The target is signal peptidase I.

Target sequence: MRRQLLWTAAAAAAPVLAATALTWARRHFSVVTIAGGSMAPTYQDGDRVLVRRTDVRSLRAGDVVVIEEPRSGDQGGEVARSDVHQPATREWMIKRILALPGEPVPRADVPALATAPGEVVPRGCVVVVGDAGRRSYDSKQAGYFSLDRVLGVAVRPMRAN

Starting binder sequence: MRLEDMTVEELLDELLEHMLSPTPSPDRIAAVRRELSRQGITFEDIMDYFRAVARGEPWPPPR

Predicted structure:
Amino acid sequence: MRRQLLWTAAAAAAPVLAATALTWARRHFSVVTIAGGSMAPTYQDGDRVLVRRTDVRSLRAGDVVVIEEPRSGDQGGEVARSDVHQPATREWMIKRILALPGEPVPRADVPALATAPGEVVPRGCVVVVGDAGRRSYDSKQAGYFSLDRVLGVAVRPMRAN
Amino acid sequence: MRLEDMTVEELLDELLEHMLSPTPSPDRIAAVRRELSRQGITFEDIMDYFRAVARGEPWPPPR
């Protein structure tokens, strides 16, 4: 009896710590499923990717980011993240940052920006490309993407469960 | 996949990934936690790792 009470007390502390860690982890991370091959071979179609939520001010060129795909008719800076309660139901793109606000516009690498006005990437904008090159739909065709649609930085593919 | 063959960082990564999984395995989570405990990794160490991943920082901190 007394040994079972000691084990029960130890067991109750462990679930509380686990629940705290779970709650914290789910607040700071997201998991998204990759659709398409735009980041091959770095990420494959169907990969589940761990995404670290991050402040846009901490982003660096070369970071791999998960960004919300603009919808048809989604013009004029709609705040789509405030409307999303279930990220798994949104279409997510995964791309590499080529240029951030204040950095030179990479005209030679990004045909859609060849005639873009200004010397530098505007505030609120980002230039992204996929590692798969020509098989990637990204800034090469669409130009600037909105920074406020960035979910976070891709950390790694999740291990199979 | 043998737990004894995994590094501490691999065990910590597996723990985090299971906790975020829509279909977590309680038995696997418990086994990973037991192996981490066997290797002297405390709950505070686990949370420090998760915080470091969340901040994009190395773990353990460089000195």
């Amino acid at each position: 009896m007394r040994r079972q009470l000691l084990w029960t007390a130890a067991a109750a502390a462990a679930p509380v710590l686990a629940a705290t860690a779970l709650t914290w982890a789910r607040r700071h991370f997201s998991v998204v499923t990759i659709a398409g091959g735009s980041m091959a071979p770095t990420y494959q179609d169907g990969d589940r990717v761990l995404v670290r939520r991050t402040d846009v001010r901490s982003l660096r060129a070369g970071d791999v980011v998960v960004i919300e795909e603009p919808r048809s008719g989604d013009q004029g800076g709609e705040v789509a993240r405030s409307d999303v309660h279930q990220p798994a139901t949104r279409e997510w793109m995964i791309k590499r940052i080529l240029a951030l606000p204040g950095e030179p516009v990479p005209r030679a690498d990004v045909p859609a920006l060849a005639t873009a006005p200004g010397e530098v990437v505007p505030r609120g904008c980002v230039v992204v490309v996929g590692d798969a090159g020509r098989r990637s739909y990204d800034s090469k065709q669409a130009g600037y993407f909105s920074l406020d649609r960035v979910l976070g930085v891709a950390v790694r593919p999740m291990r199979a469960n | 996949m043998r737990l004894e063959d995994m590094t501490v960082e691999e065990l910590l990564d597996e723990l985090l990934e299971h906790m975020l999984s829509p279909t977590p395995s309680p038995d696997r989570i418990a086994a990973v936690r037991r192996e981490l405990s066997r290797q002297g990794i405390t709950f505070e160490d686990i949370m420090d790792y998760f915080r470091a991943v969340a901040r994009g920082e190395p773990w353990p901190p460089p000195r």

All structures and binding changes described here come from computer prediction, and none has been measured.

Problem: How should a mutant with H to Y at position 18, in the binder's first helix, rank against the starting design in binding the target?

Solution: About level, by prediction. The model cannot place the binder on the target reliably with either ring, so there are no contacts to compare. The starting sequence remains the working design.

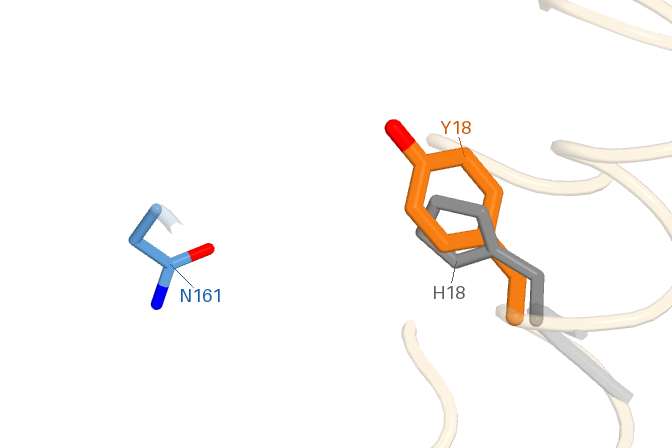
H to Y at position 18 near target N161, with the old side chain gray, the new one orange and the target blue. These views use one predicted model apiece and draw its polar contacts as dashes; some don't hold up in repeat predictions, and the text doesn't count them.

Problem: Which is predicted to bind more tightly, the working design or a mutant with R to K at position 51, in the third helix?

Solution: Neither; they look equivalent. One long, positive side chain replaces another, and the binder's placement stays uncertain. The substitution is set aside.

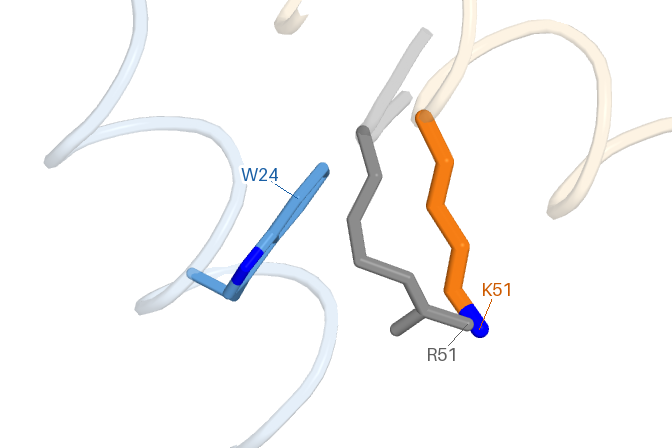
R to K at position 51, with target W24.

Problem: If R to K at position 51 were combined with A to E at position 54, also in the third helix, would binding suffer?

Solution: No, predicted binding improves, and the binder now settles into a definite position. K51 lies against target W24. E54 touches target W24, H28, F29 and R52, with a backbone hydrogen bond to R52. Since K51 alone changed little, the longer reach of E54 probably matters, though it is not tested by itself. This mutant becomes the working design.

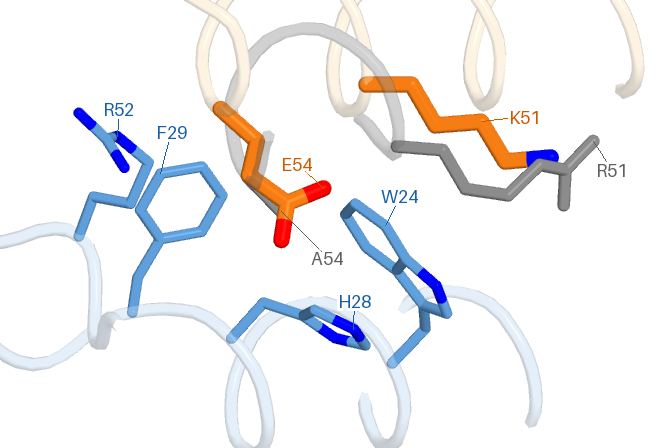
R to K at position 51 and A to E at position 54, with target W24, H28, F29 and R52.

Problem: Would L to Y at position 16, in the first helix, together with F to E at position 43, in the third, compromise the binder's hold?

Solution: Yes, the modelled hold is far weaker, and no reliable placement remains. Binder L16 had rested on target F29 and L50, and binder F43 on target L17, T20 and A21. Both patches are largely nonpolar and may suit a hydroxyl or a charge poorly, but the blame cannot be divided. Neither substitution is kept.

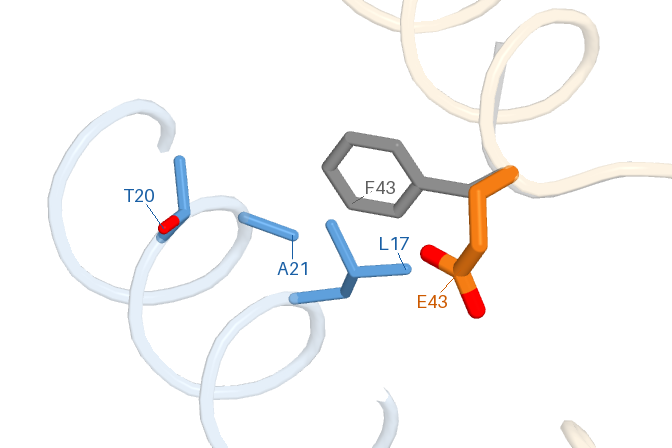
F to E at position 43, laid onto the earlier design's pose, with target L17, T20 and A21.

Problem: What happens to binding with only L to F at position 16?

Solution: It is predicted to go down, and the binder's position again becomes uncertain. Phenylalanine is hydrophobic and lacks tyrosine's hydroxyl, so the site beside target F29 and L50 seems to be selective for shape, preferring leucine to a broad, rigid ring. L16 stays.

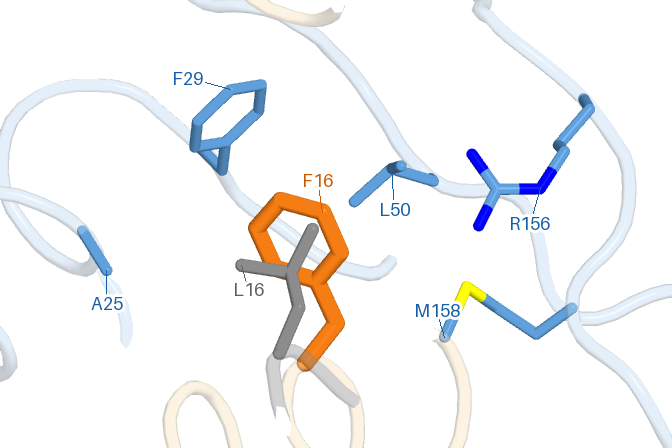
L to F at position 16, with target A25, F29, L50, R156 and M158.

Problem: Does F to S at position 43 leave binding intact?

Solution: No, it impairs predicted binding and leaves no dependable pose. A small, polar serine presumably cannot cover the face of the target helix at L17, T20 and A21 as the ring does. F43 is retained.

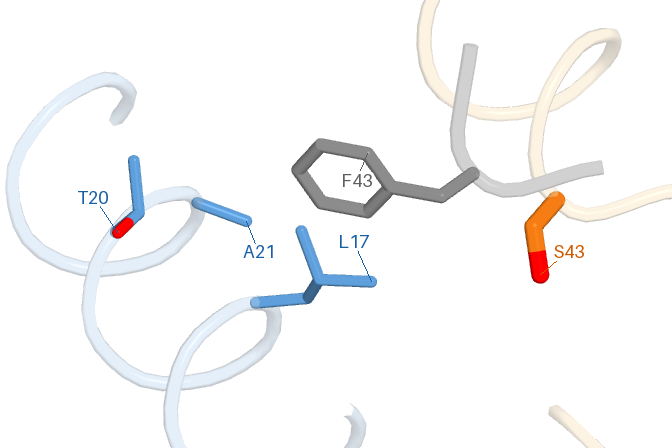
F to S at position 43, with target L17, T20 and A21.

Problem: Where should P to K at position 60, in a loop near the binder's end, rank against the working design?

Solution: Level with it, in the model. Neither residue makes a lasting contact with the target, which probably explains why the added charge and flexibility matter so little. The working design is unchanged.

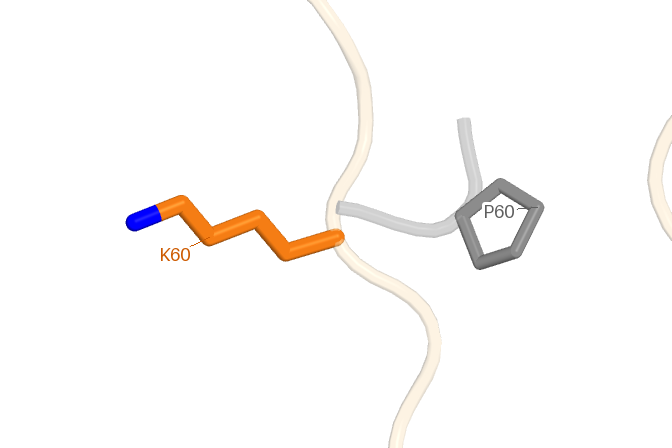
P to K at position 60, with no target residue close enough to draw.

Problem: Which binds more tightly, the working design or a mutant with E to F at position 17, in the first helix?

Solution: They are predicted to be about equal. Binder E17 touches target M158, R159 and A160 and hydrogen bonds to the backbone of R159 and A160. F17 gives up those bonds and leans on target L50, P157 and M158. New nonpolar contact may offset the lost polar contact. E17 remains.

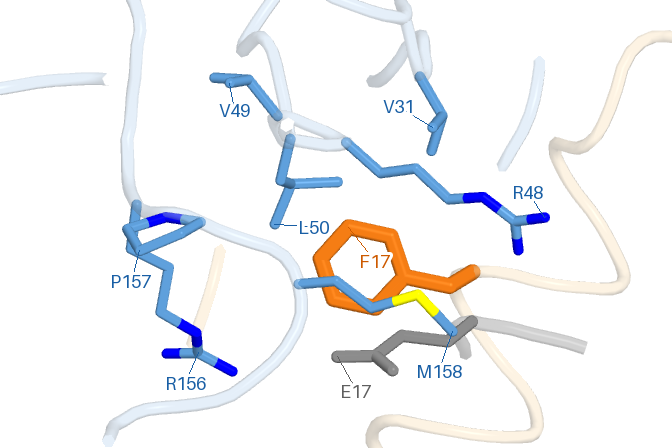
E to F at position 17, with target residues including L50, P157 and M158.

Problem: If G to Q at position 56, in the loop after the third helix, were made, would binding suffer?

Solution: No, a large improvement is predicted. Glycine has no side chain and made no consistent contact. Binder Q56 hydrogen bonds to target R52 and rests against V155. Glutamine plausibly suits this mixed surface, offering an amide to the arginine and a short hydrocarbon stem to the valine. The mutant is the new working design.

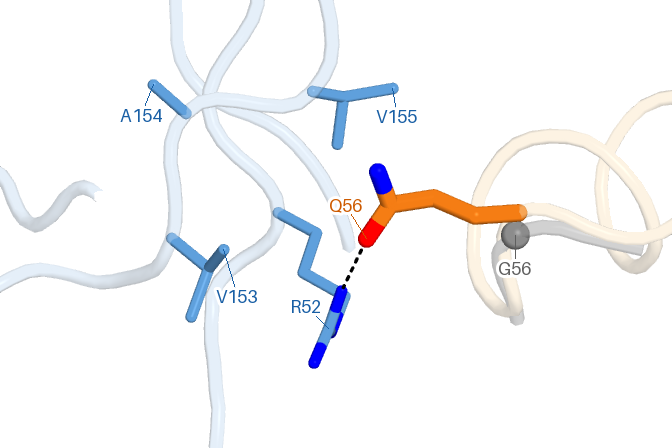
G to Q at position 56, with target R52, V153, A154 and V155.

Problem: Would D to Y at position 13, in the first helix, along with E to M at position 54 compromise the binder's hold?

Solution: Yes, severely, according to the prediction, which no longer finds a trustworthy placement. Binder D13 had formed salt bridges with target R156 and R159, and binder E54 had hydrogen bonded to target H28. Removing both acids from an arginine-rich surface is a likely cause, though the share of each is unknown. Both acids stay.

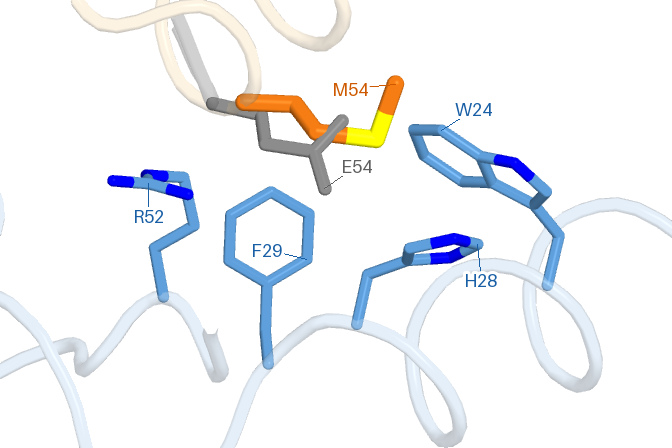
E to M at position 54, with target W24, H28, F29 and R52.

Problem: What happens to binding with V to L at position 53, in the third helix?

Solution: Predicted binding falls sharply. Either side chain touches target F29, but the neighbors change. Binder L16 gains contact with target L50, while binder D13 loses its salt bridge to target R159 and binder Q56 leaves target V155. The longer leucine may nudge the binder out of alignment. V53 is kept.

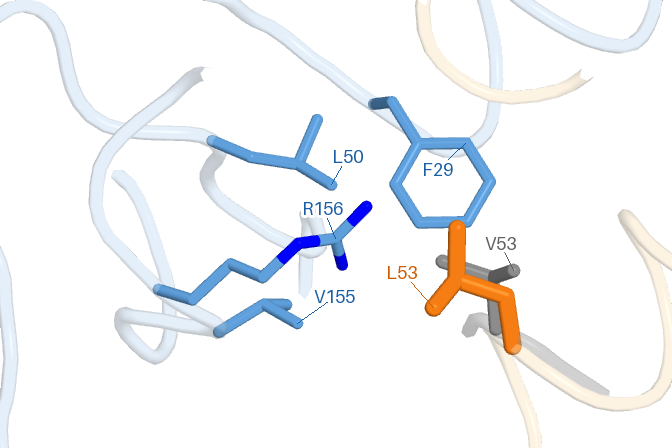
V to L at position 53, with target F29, L50, V155 and R156.

Problem: Does E to F at position 54 leave binding intact?

Solution: Yes, predicted binding is essentially untouched, although the binder shifts. F54 sits on target W24, A25 and F29, giving up glutamate's contacts with H28 and R52. Binder E9 and E10 now reach target R159 and binder D13 reaches M158, while binder L16, E17 and M19 lose contact with target F29, M158 and A21, respectively. Gains and losses appear to balance, so an acid is not essential here. The working design keeps E54.

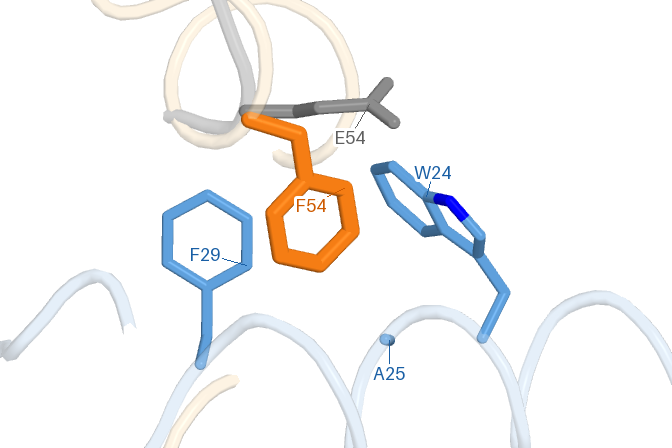
E to F at position 54, with the old binder laid onto the new pose beside target W24, A25 and F29.

Problem: How should a mutant with V to I at position 53 and E to W at position 54 rank against the working design?

Solution: Below it, by prediction. Binder I53 touches target V155 as well as F29. Binder W54 stays against target H28, F29 and R52 and hydrogen bonds to the backbone of target H28 and R53, but leaves W24. Binder M19 loses target A21. As with leucine at position 53, binder L16 gains target L50 and the salt bridge from binder D13 to target R159 disappears. That hints at crowding, although the two substitutions cannot be separated. Neither is adopted.

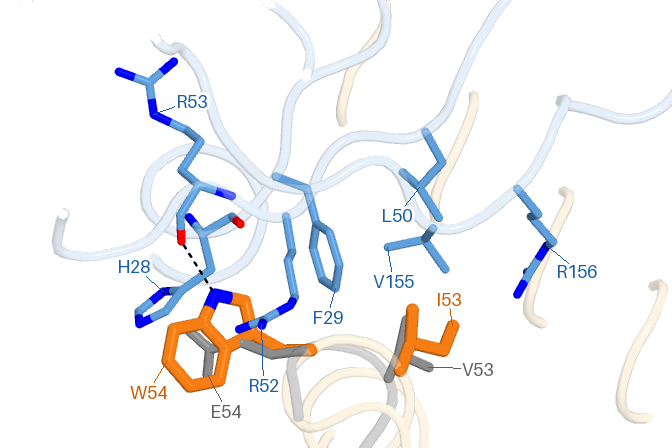
V to I at position 53 and E to W at position 54, with target residues including H28, F29, R52 and V155.

Problem: Which binds more tightly, the working design or a mutant with R to L at position 33, in the second helix?

Solution: The mutant is predicted to. Both side chains touch target A18, so the contacts alone do not explain the gain. Leucine may simply be a better neighbor than a charged arginine for this nonpolar stretch of target helix. L33 joins the working design.

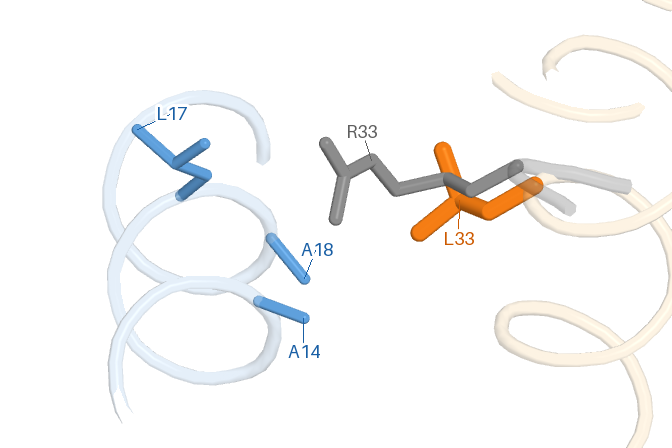
R to L at position 33, with target A14, L17 and A18.

Problem: If F to L at position 50, in the third helix, were made, would binding suffer?

Solution: Yes, it is expected to. Binder F50 spans target W24 and A25, whereas leucine reaches only W24. Hydrogen bonds from binder E17 to the target R159 backbone and from binder E54 to target H28 also vanish. The broad ring probably helps seat the binder on the target helix, and it is retained.

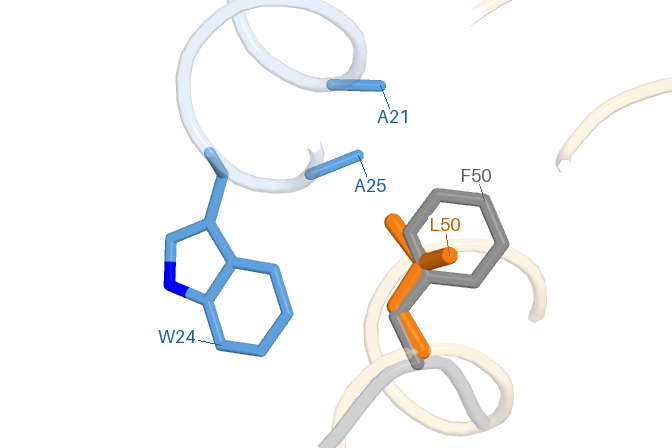
F to L at position 50, with target A21, W24 and A25.

Problem: Would E to P at position 17 compromise the binder's hold?

Solution: Yes, the predicted loss is large. In the working design, binder E17 forms a salt bridge with target R156, touches M158 and R159, and hydrogen bonds to the R159 backbone. Proline keeps only M158, though binder F43 gains target A21. Phenylalanine was tolerated here in an earlier design, so the missing charge may not be the whole story. Proline offers little replacement contact and probably distorts the helix. E17 stays.

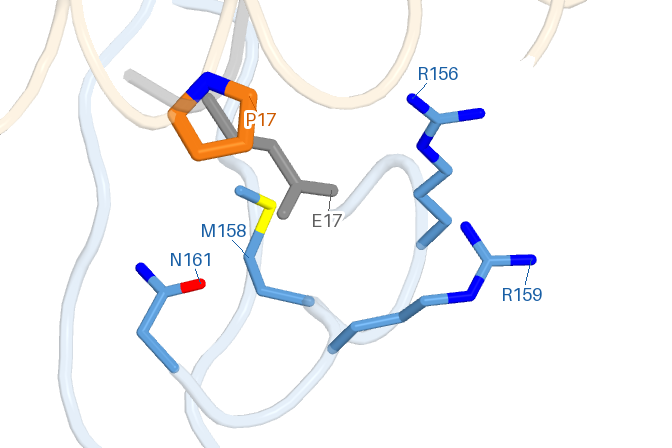
E to P at position 17, with target R156, M158, R159 and N161.

Problem: What happens to binding with F to M at position 43?

Solution: It goes down in the model. Methionine still touches target L17 but misses T20, and binder E17 loses its hydrogen bond to the target R159 backbone. Being hydrophobic seems insufficient here, and the breadth of the ring probably counts too. F43 remains.

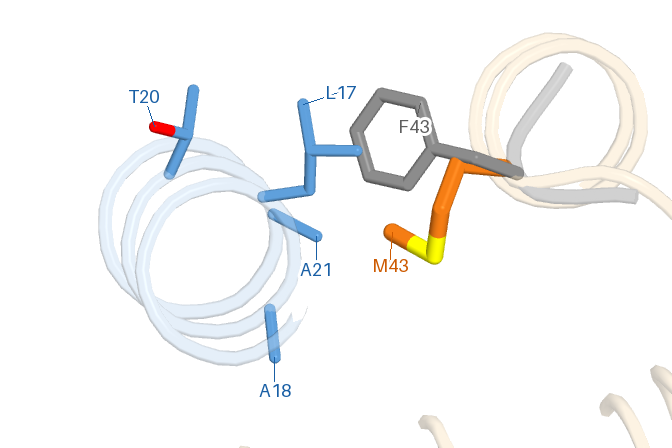
F to M at position 43, with target L17, A18, T20 and A21.

Problem: Does L to S at position 20, in the first helix, combined with F to A at position 43 leave binding intact?

Solution: No, predicted binding is impaired. Binder L20 had nestled among target A25, R26, F29 and V31. Serine keeps F29 and V31, adding S30 and a backbone-to-backbone hydrogen bond with V31, but loses A25 and R26. Binder A43 touches target L17 and A18 instead of L17 and T20. Elsewhere, new contacts form with target L22 and R26, while binder E54 leaves target H28 and binder E17 loses its bond to the target R159 backbone. Shrinking two large hydrophobic residues probably costs more than the new contacts repay, though neither substitution is isolated. Both are discarded.

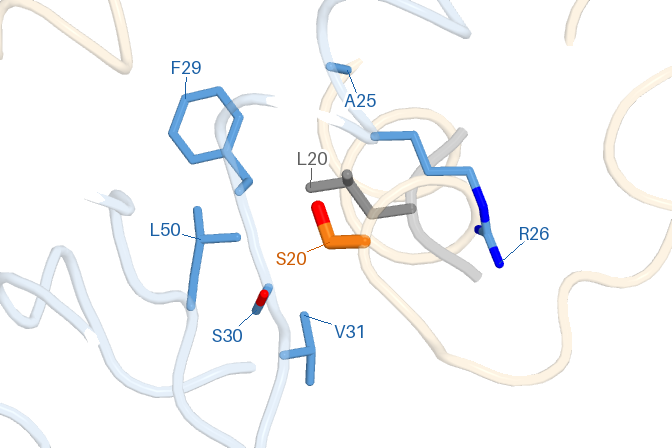
L to S at position 20, with target A25, R26, F29, S30, V31 and L50.

Problem: How should K to R at position 51, restoring the starting residue, rank against the working design?

Solution: Level with it, by prediction. Either side chain lies against target W24, which suggests that both long, positive residues serve and that the earlier joint gain came mainly from E54. K51 stays.

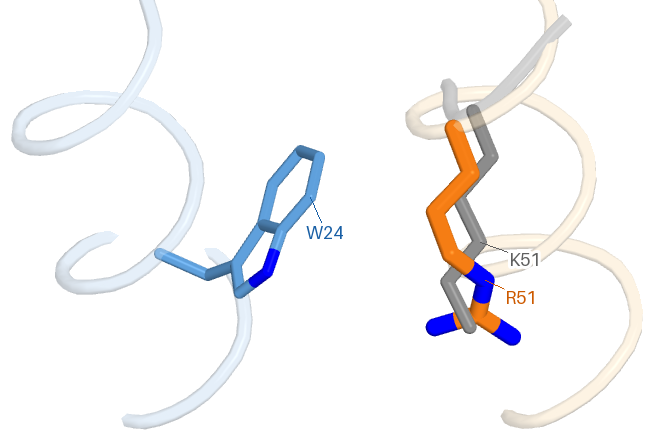
K to R at position 51, with target W24.

The best design overall carries R to L at position 33, R to K at position 51, A to E at position 54 and G to Q at position 56. It is predicted to bind far better than the start, with a confidently modelled interface.

Final binder sequence: MRLEDMTVEELLDELLEHMLSPTPSPDRIAAVLRELSRQGITFEDIMDYFKAVERQEPWPPPR

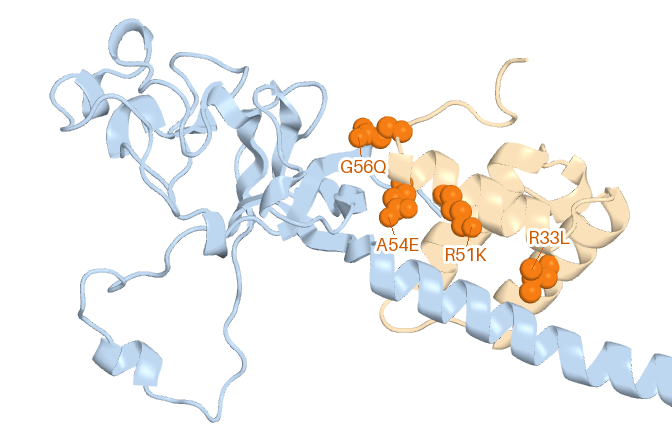
The whole final complex, with the target pale blue, the binder pale orange and side chains that differ from the start as orange spheres.

Against this target, the predictions favor hydrophobic cover for the helix running from L17 to H28. Binder F43 lies on target L17 and T20 and binder F50 on W24 and A25, and both fare better as aromatic rings than as the smaller or more flexible residues tried. Leucine is favored over arginine at binder position 33, beside target A18. Binder M19, L20 and M47 extend the cover, and either lysine or arginine at position 51 can rest on target W24. Around target F29, fit appears to matter more than bulk, with binder L16 and V53 preferred.

At the polar edges, the predictions favor keeping binder D13 and E17 opposite target R156 and R159, and E54 beside target H28 and R52, although phenylalanine can stand in at position 17 or 54 without gain. Glutamine at binder position 56 is strongly favored over glycine and reaches target V155. The changes to avoid are rings at position 16, proline at 17, enlarging V53, shrinking F43 or F50, and removing the acids at 13 and 54 together.